The target, a bacterial response regulatory domain-containing protein: MAKIAIVEDDLAIAQMYRLKFEAEGHKVEIAENGKLGLELCKQMKPDVVLLDLMMPEMNGDEMLEHMRSSDWGKHTKVIILTNVGEQEAPESLKKLGVTAFIVKAEMTPKQVSELVKQQVG

The starting design, an 89-residue minibinder: SPARSARITRELFKIRTAVTKGNMSKKLRKLLSKLFIELLEDYSVDELVSALIEYFDLEDTKEMRRHVRKLLLGRLKKIKDYFEKHENQ

Folding the sequences together gives this model.
Amino acid sequence: MAKIAIVEDDLAIAQMYRLKFEAEGHKVEIAENGKLGLELCKQMKPDVVLLDLMMPEMNGDEMLEHMRSSDWGKHTKVIILTNVGEQEAPESLKKLGVTAFIVKAEMTPKQVSELVKQQVG
Amino acid sequence: SPARSARITRELFKIRTAVTKGNMSKKLRKLLSKLFIELLEDYSVDELVSALIEYFDLEDTKEMRRHVRKLLLGRLKKIKDYFEKHENQ
């Protein structure tokens, strides 16, 4: 059992991933933008965050910058899960410490789940 | 089939992504509206639910189908409302 935060503005996609992770015995919470994601992660202290880059209000790279500047989020495992190609992602992500970068079109939800299990097991 | 389920799921999410990201040309909007209608003519709600269950590797139970159906119907309604709103443009 792990605590997973999903920060994603497409709530239907987020809920489908929630259904999968909850069926696997994980606790899941969802935030629909980076600002709400920061508050969620501060309160929940998840074992891993699935973080989209392109969101309204606060982009995922901005959220991650704030997390890494905090005492509570400095070491939280973050997996980027986004439609943005890795070459189009900000270079600053390498300095912020992401566990993995997933382009949604390149990995199935089963493969995403397997990667998450590797990180929280 | 996994390939069929993946294709159906990707089409549903591609249409939603295009609808929400904005800056869609009038020509592209009309093509996607036609694709969306054809998808709903080709597949029942139950078939779309089955495709989502297979793509997300979920257990095929009555309870899971109920959850997925609710999410699917909500998404279909948002897509339909978008195209109806822009029908006169």

The site lay mostly on target helices, where I13, M16, Y17, L19 and P109 offered a largely nonpolar surface alongside polar Q15 and charged K20 and K110. A target loop added the acidic D10. The binder met this surface with helices 1, 3 and 4 and the loop after helix 3. Every structure and binding outcome described here was computed, not measured. Each design was built on and compared with the best one so far, called the reference, which at first was the starting design.

The first substitution was L58I, in the binder's loop, where leucine rested against target L19 and K20. The prediction was that the binder might well hold the target much as before. I58 kept the contact with K20 but lost L19, while binder R10 gained a hydrogen bond to the backbone of target A105. The loss and the gain may have offset each other, and the reference stayed as it was.

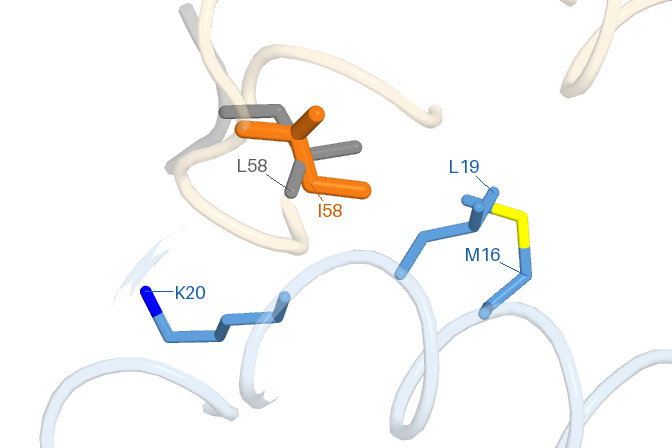
L58I beside target M16, L19 and K20, with the old side chain in gray, the new one in orange and the target's residues in blue. Dashes in these pictures mark polar contacts in a single prediction; the text goes by what most predictions agree on, which may be fewer bonds.

Y55L replaced a tyrosine on binder helix 3 that lay against target P109. Predicted affinity went down, and the variant could not be placed on the target with confidence. Aromatic rings often stack well against proline, so leucine probably lacked the flat face this contact needed.

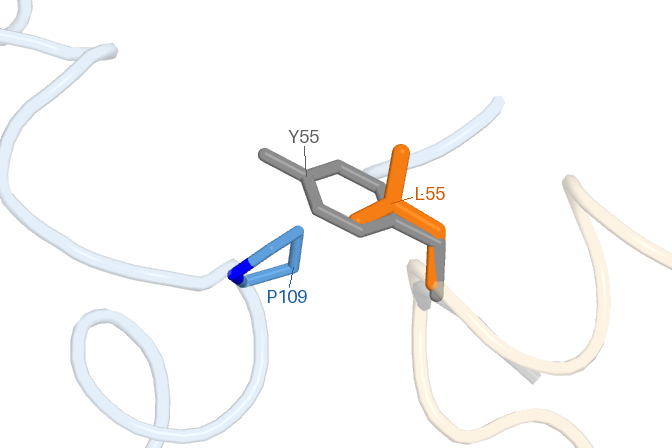
Y55L shown with target P109.

D57L changed a loop aspartate that formed a salt bridge and a backbone hydrogen bond with target K20 and also touched K110. Were the binder to take on this leucine, the expected result would be a loss of binding. No reliable arrangement of the complex emerged, but leucine cannot pair with a lysine's charge, which was a likely cause.

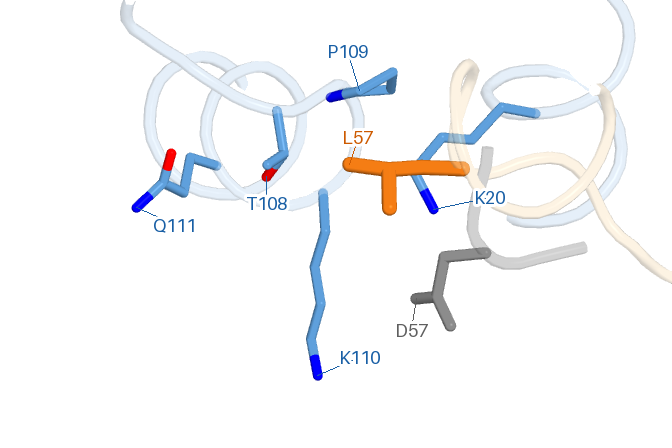
D57L laid onto the reference's pose, near target K20, P109 and K110.

L52Y put a tyrosine on binder helix 3, where leucine only grazed target M16. The modelled hold on the target became looser. With no dependable model of the bound variant, the contacts did not explain why, although the larger ring may have been hard to accommodate.

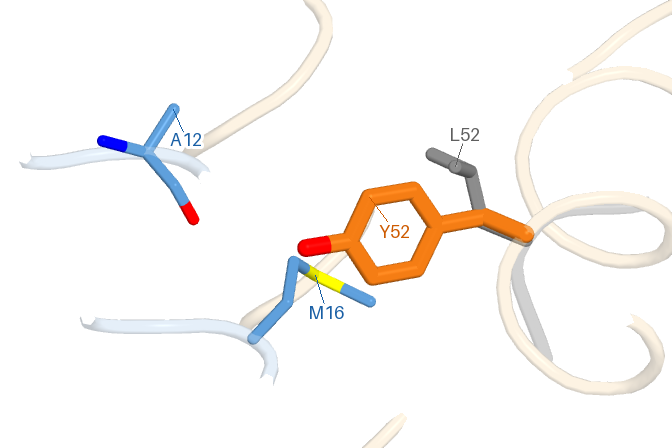
L52Y superimposed on the reference's pose, with target A12 and M16.

D57T placed a small, polar threonine at the loop position that paired with target K20 and touched K110. The binder was predicted to bind less avidly, and its placement was uncertain. A hydroxyl can form hydrogen bonds, but it apparently could not stand in for a negative charge beside these lysines.

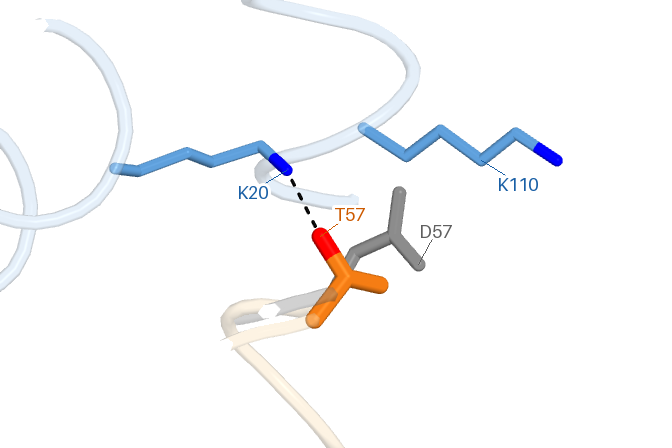
D57T shown with target K20 and K110.

F13Q exchanged the phenylalanine on binder helix 1, which leaned on target I13, for glutamine. The calculation flagged affinity as lower and gave no trustworthy bound structure. A polar amide was probably a poor partner for the hydrocarbon side chain of isoleucine.

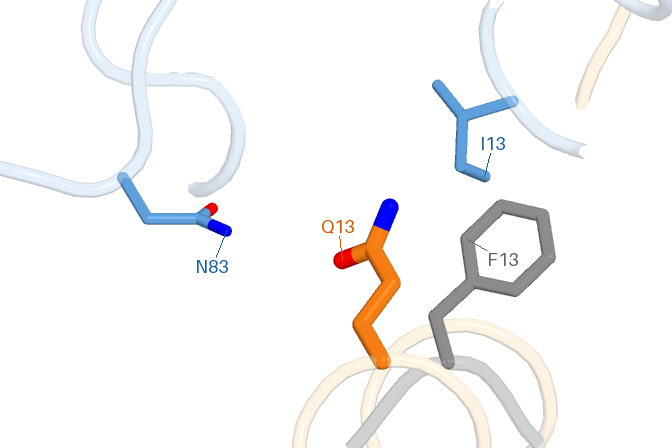
Binder F13Q shown with target I13 and N83.

On binder helix 4, L71N replaced a leucine that contacted target Q15 and M16. Taking on asparagine led to a predicted loss of binding. The new contacts could not be established, but the shorter, polar side chain likely gave up nonpolar contact with the methionine.

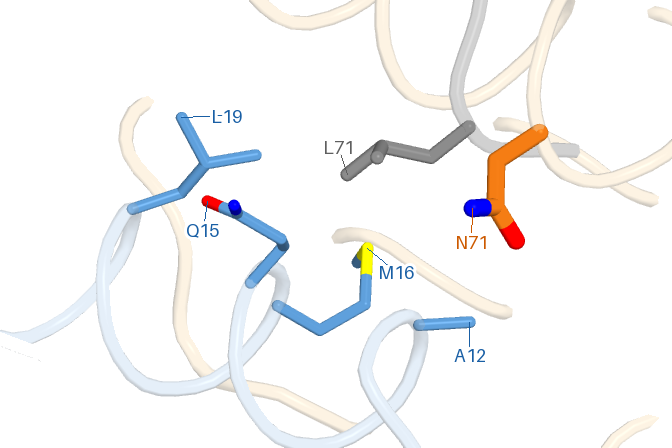
L71N laid onto the reference's pose, among target A12, Q15, M16 and L19.

V68G removed the side chain of a helix 4 valine that also met target M16. The effect was a looser computed hold, with no well-defined binding position. Glycine could have left a gap beside M16, made the helix less stable, or both.

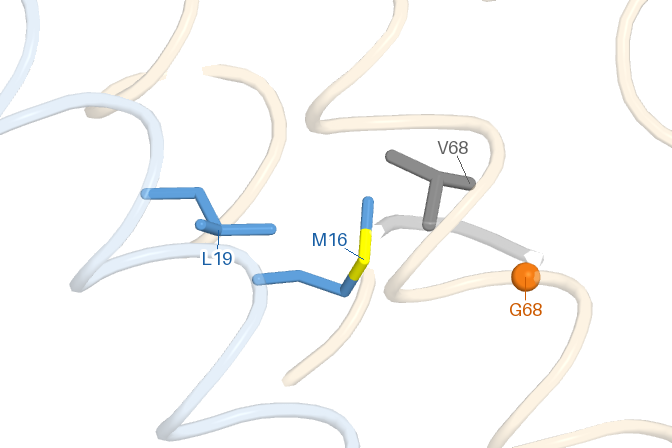
V68G overlaid on the reference's pose, with target M16 and L19.

F56L altered a helix 3 residue whose ring sat among target M16, Y17 and P109 and whose backbone formed a hydrogen bond with K20. With leucine there, the binder was expected to bind less avidly. The complex could not be modelled reliably. Leucine is also hydrophobic, so the size and shape of the ring probably mattered in spanning these residues.

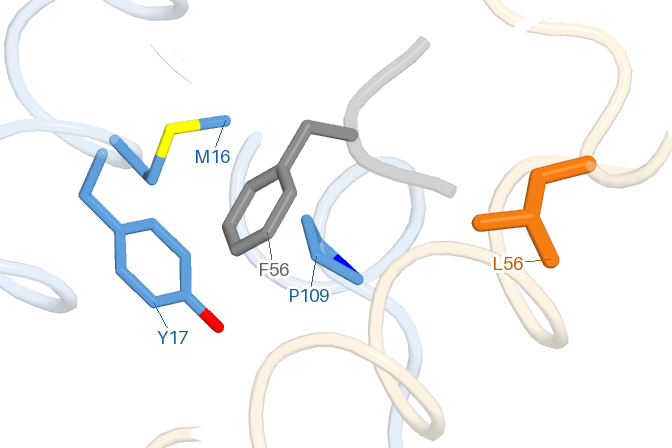
F56L laid onto the reference's pose, with target M16, Y17 and P109.

D57S substituted serine for the loop aspartate next to target K20 and K110. Predicted affinity fell, and the binder's position was left unresolved. Serine is small enough that crowding was an unlikely cause, which pointed again to the missing salt bridge.

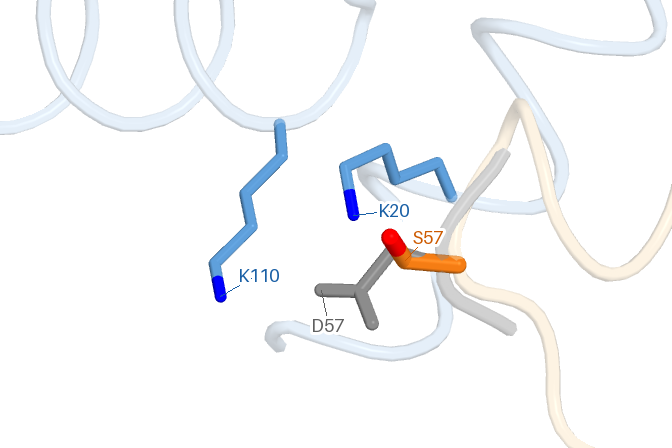
D57S beside target K20 and K110.

L58E introduced an acid in place of the loop leucine that lay along target L19 and K20. Adopting it resulted in weaker predicted binding, without a credible bound arrangement. Glutamate could in principle pair with K20, but this position seemed to need nonpolar contact, which both leucine and isoleucine could supply.

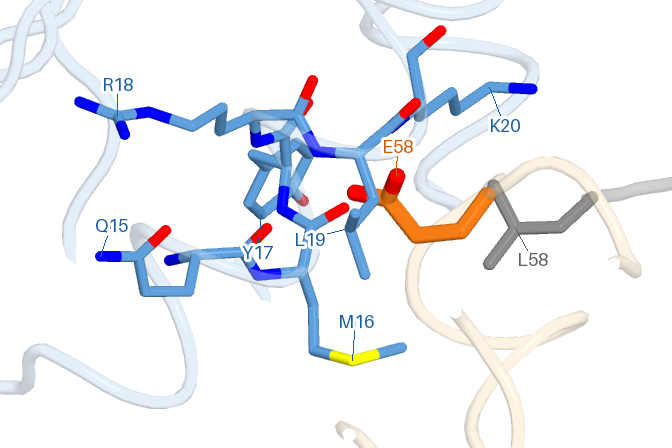
L58E superimposed on the reference's pose, beside the target stretch from Q15 to K20.

Y55W enlarged the helix 3 ring that faced target P109. The modelled hold was neither clearly tighter nor looser. W55 kept the proline contact and also reached target T108. Set beside Y55L, this suggested that an aromatic face mattered while extra ring area added little. Tyrosine stayed in the reference.

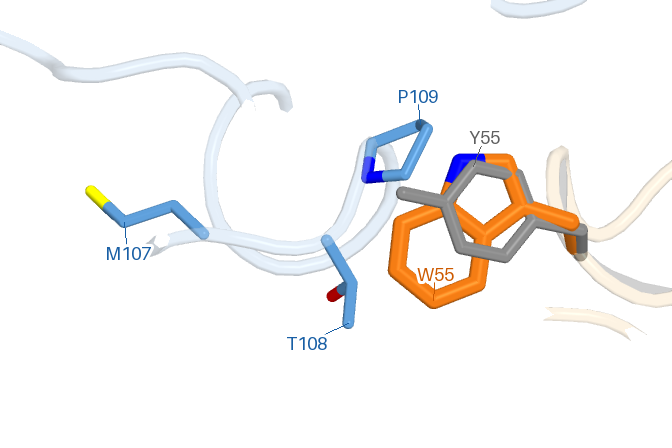
Y55W shown with target M107, T108 and P109.

F13R put arginine where the helix 1 phenylalanine touched target I13. By prediction, the binder might well bind less avidly, and no convincing complex was obtained. Arginine is large, but its flexible chain and charged tip probably made a poor replacement for a nonpolar ring.

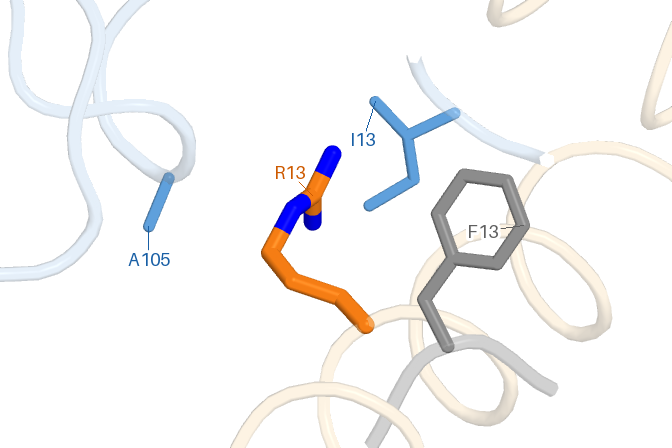
Binder F13R laid onto the reference's pose, with target I13 and A105.

F13A cut the same ring, the partner of target I13, back to a methyl group. Computed affinity was marked down, and the bound geometry remained uncertain. Polar, charged and small replacements had now all fared worse, which suggested that the position needed both bulk and nonpolar character.

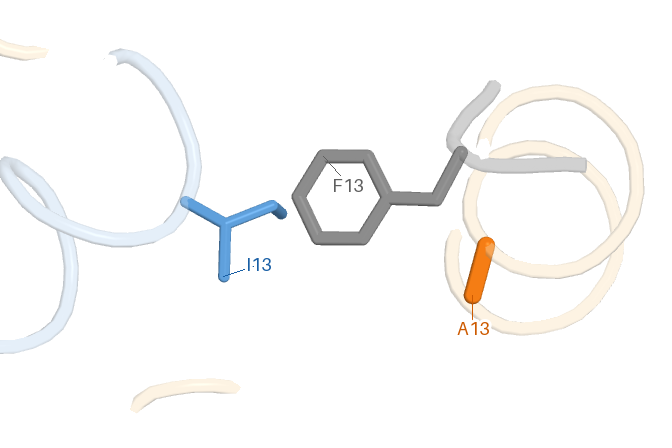
Binder F13A shown with target I13.

D57Y brought an aromatic side chain to the loop position that engaged target K20 and K110. The predicted result was a loss of binding, with no secure placement from which to read new contacts. Leucine, threonine, serine and tyrosine differ widely in shape, so their shared lack of negative charge was the simplest explanation.

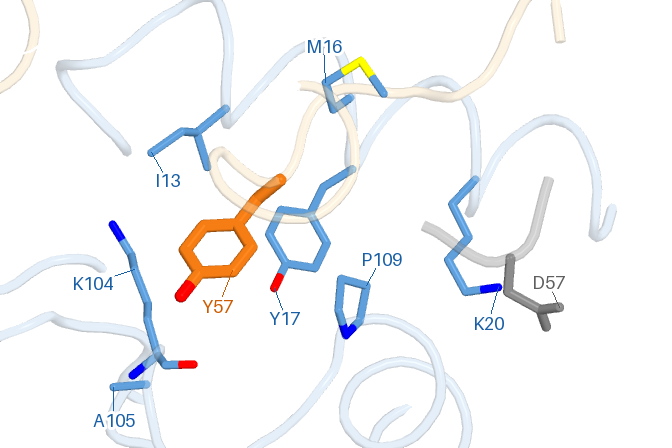
D57Y overlaid on the reference's pose, with target residues including M16, Y17, K20 and P109.

L71I swapped the helix 4 leucine beside target Q15 and M16 for its isomer. The modelled hold on the target became far tighter. I71 kept those contacts and added target A12 and L19. Elsewhere, binder R16 formed a salt bridge with target D9, and binder R75 came against A12. Isoleucine branches closer to the backbone than leucine, and that shape may have fitted the target helix more snugly while keeping the nonpolar character that asparagine lacked. This design became the reference.

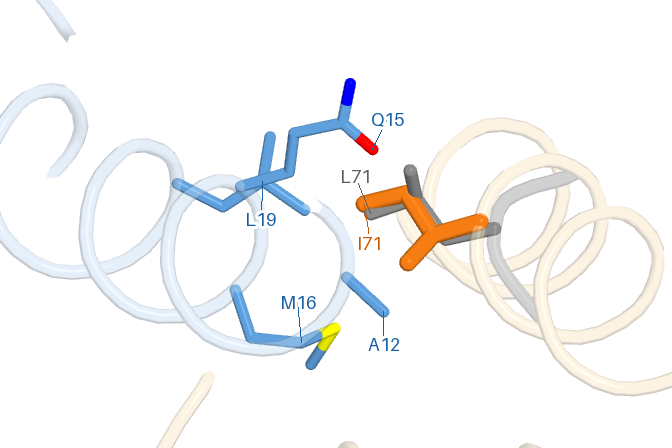
L71I among target A12, Q15, M16 and L19.

With I71 in place, R16G removed the helix 1 arginine that formed the salt bridge with target D9 and touched D10. The binder was predicted to bind far more avidly. G16 only brushed D10, but its neighbor, binder T17, gained a hydrogen bond to that aspartate. Removing the long side chain may have let helix 1 settle better against the acidic loop, though the contacts alone did not account for so large a gain. A salt bridge seen in a model is therefore not always worth keeping. R16G joined L71I in the reference.

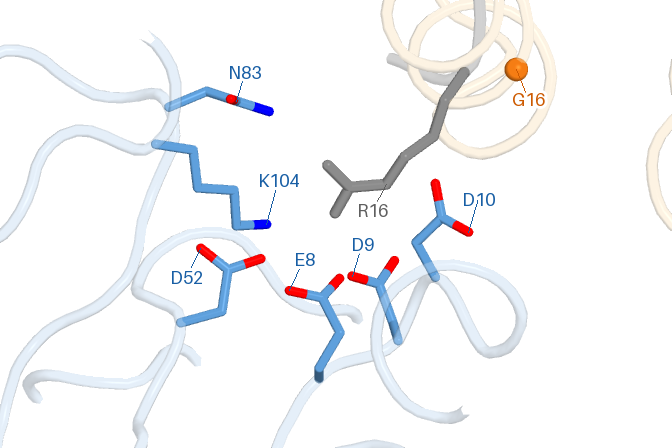
R16G shown with target residues including D9, D10, D52 and K104.

R75Y replaced the helix 4 arginine that paired with target D10 and touched A12. Predicted affinity went up. Y75 formed a hydrogen bond with D10 and lay against both D10 and A12. Binder T17 added a backbone hydrogen bond to D10, while binder F56 lost its own to target K20. Tyrosine probably suited this border between polar and nonpolar surface because it offers both a hydroxyl and a ring. The substitution was carried forward into the new reference.

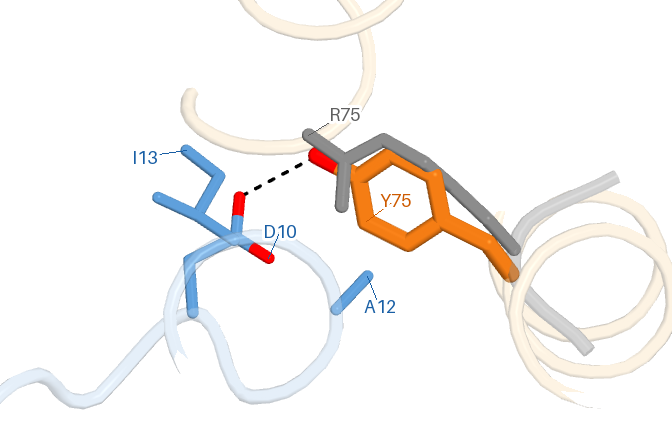
R75Y shown with target D10, A12 and I13.

M64Y changed a helix 4 methionine that rested on target L19. Were the binder to take on this tyrosine, essentially no change in binding would be expected. Y64 touched target A23 instead of L19, apparently trading one nonpolar contact for another of similar worth. The reference kept methionine.

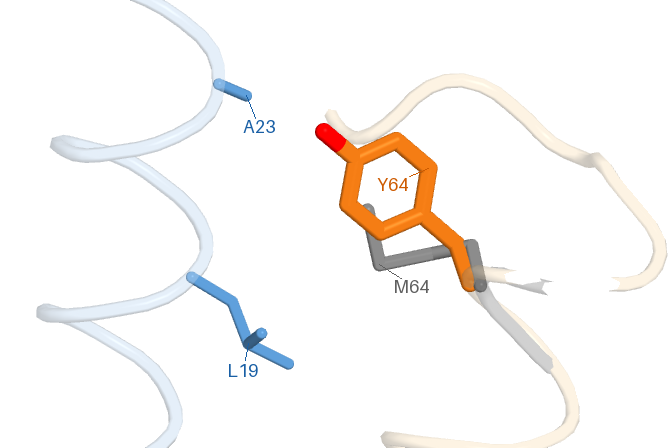
M64Y shown with target L19 and A23.

The best design overall carried L71I, R16G and R75Y. Its interface was modelled with confidence, and its predicted binding was far better than that of the starting design.

Its sequence: SPARSARITRELFKIGTAVTKGNMSKKLRKLLSKLFIELLEDYSVDELVSALIEYFDLEDTKEMRRHVRKILLGYLKKIKDYFEKHENQ

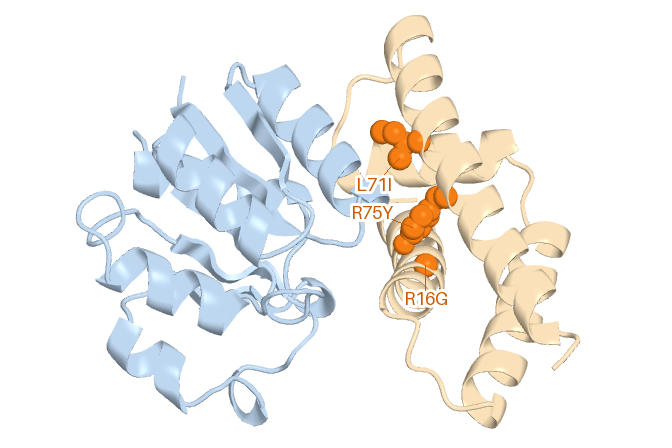
The whole final complex, with the target in pale blue, the binder in pale orange and the side chains that differ from the start as orange spheres.

Taken together, the predictions favored a binder that covered the target's nonpolar surface with closely fitting side chains. That meant isoleucine at binder position 71 against target A12, Q15, M16 and L19, valine at 68 against M16, and phenylalanines at 56 and 13, the former among target M16, Y17 and P109 and the latter against I13. Binder position 55 accepted tyrosine or tryptophan against target P109, position 58 accepted leucine or isoleucine, and position 64 accepted methionine or tyrosine.

Around that core, the predictions favored aspartate at binder position 57 to pair with target K20. Near the target's acidic loop, they preferred glycine at binder position 16 and tyrosine at 75 to the original arginines, with binder T17 and Y75 forming hydrogen bonds to target D10. Positive charge still had a place there, since binder K21 in the final model formed salt bridges with target D9 and D52 and a hydrogen bond to the backbone of M54. Binder T20 also touched target D9, R10 bonded to the backbone of target A105, and H67 lay against target L19, though none of these positions was tested by substitution.

The predictions disfavored removing the charge at binder position 57, giving up the rings at 13, 55 or 56, putting glutamate at 58 or asparagine at 71, stripping the side chain from 68, and enlarging L52 to tyrosine.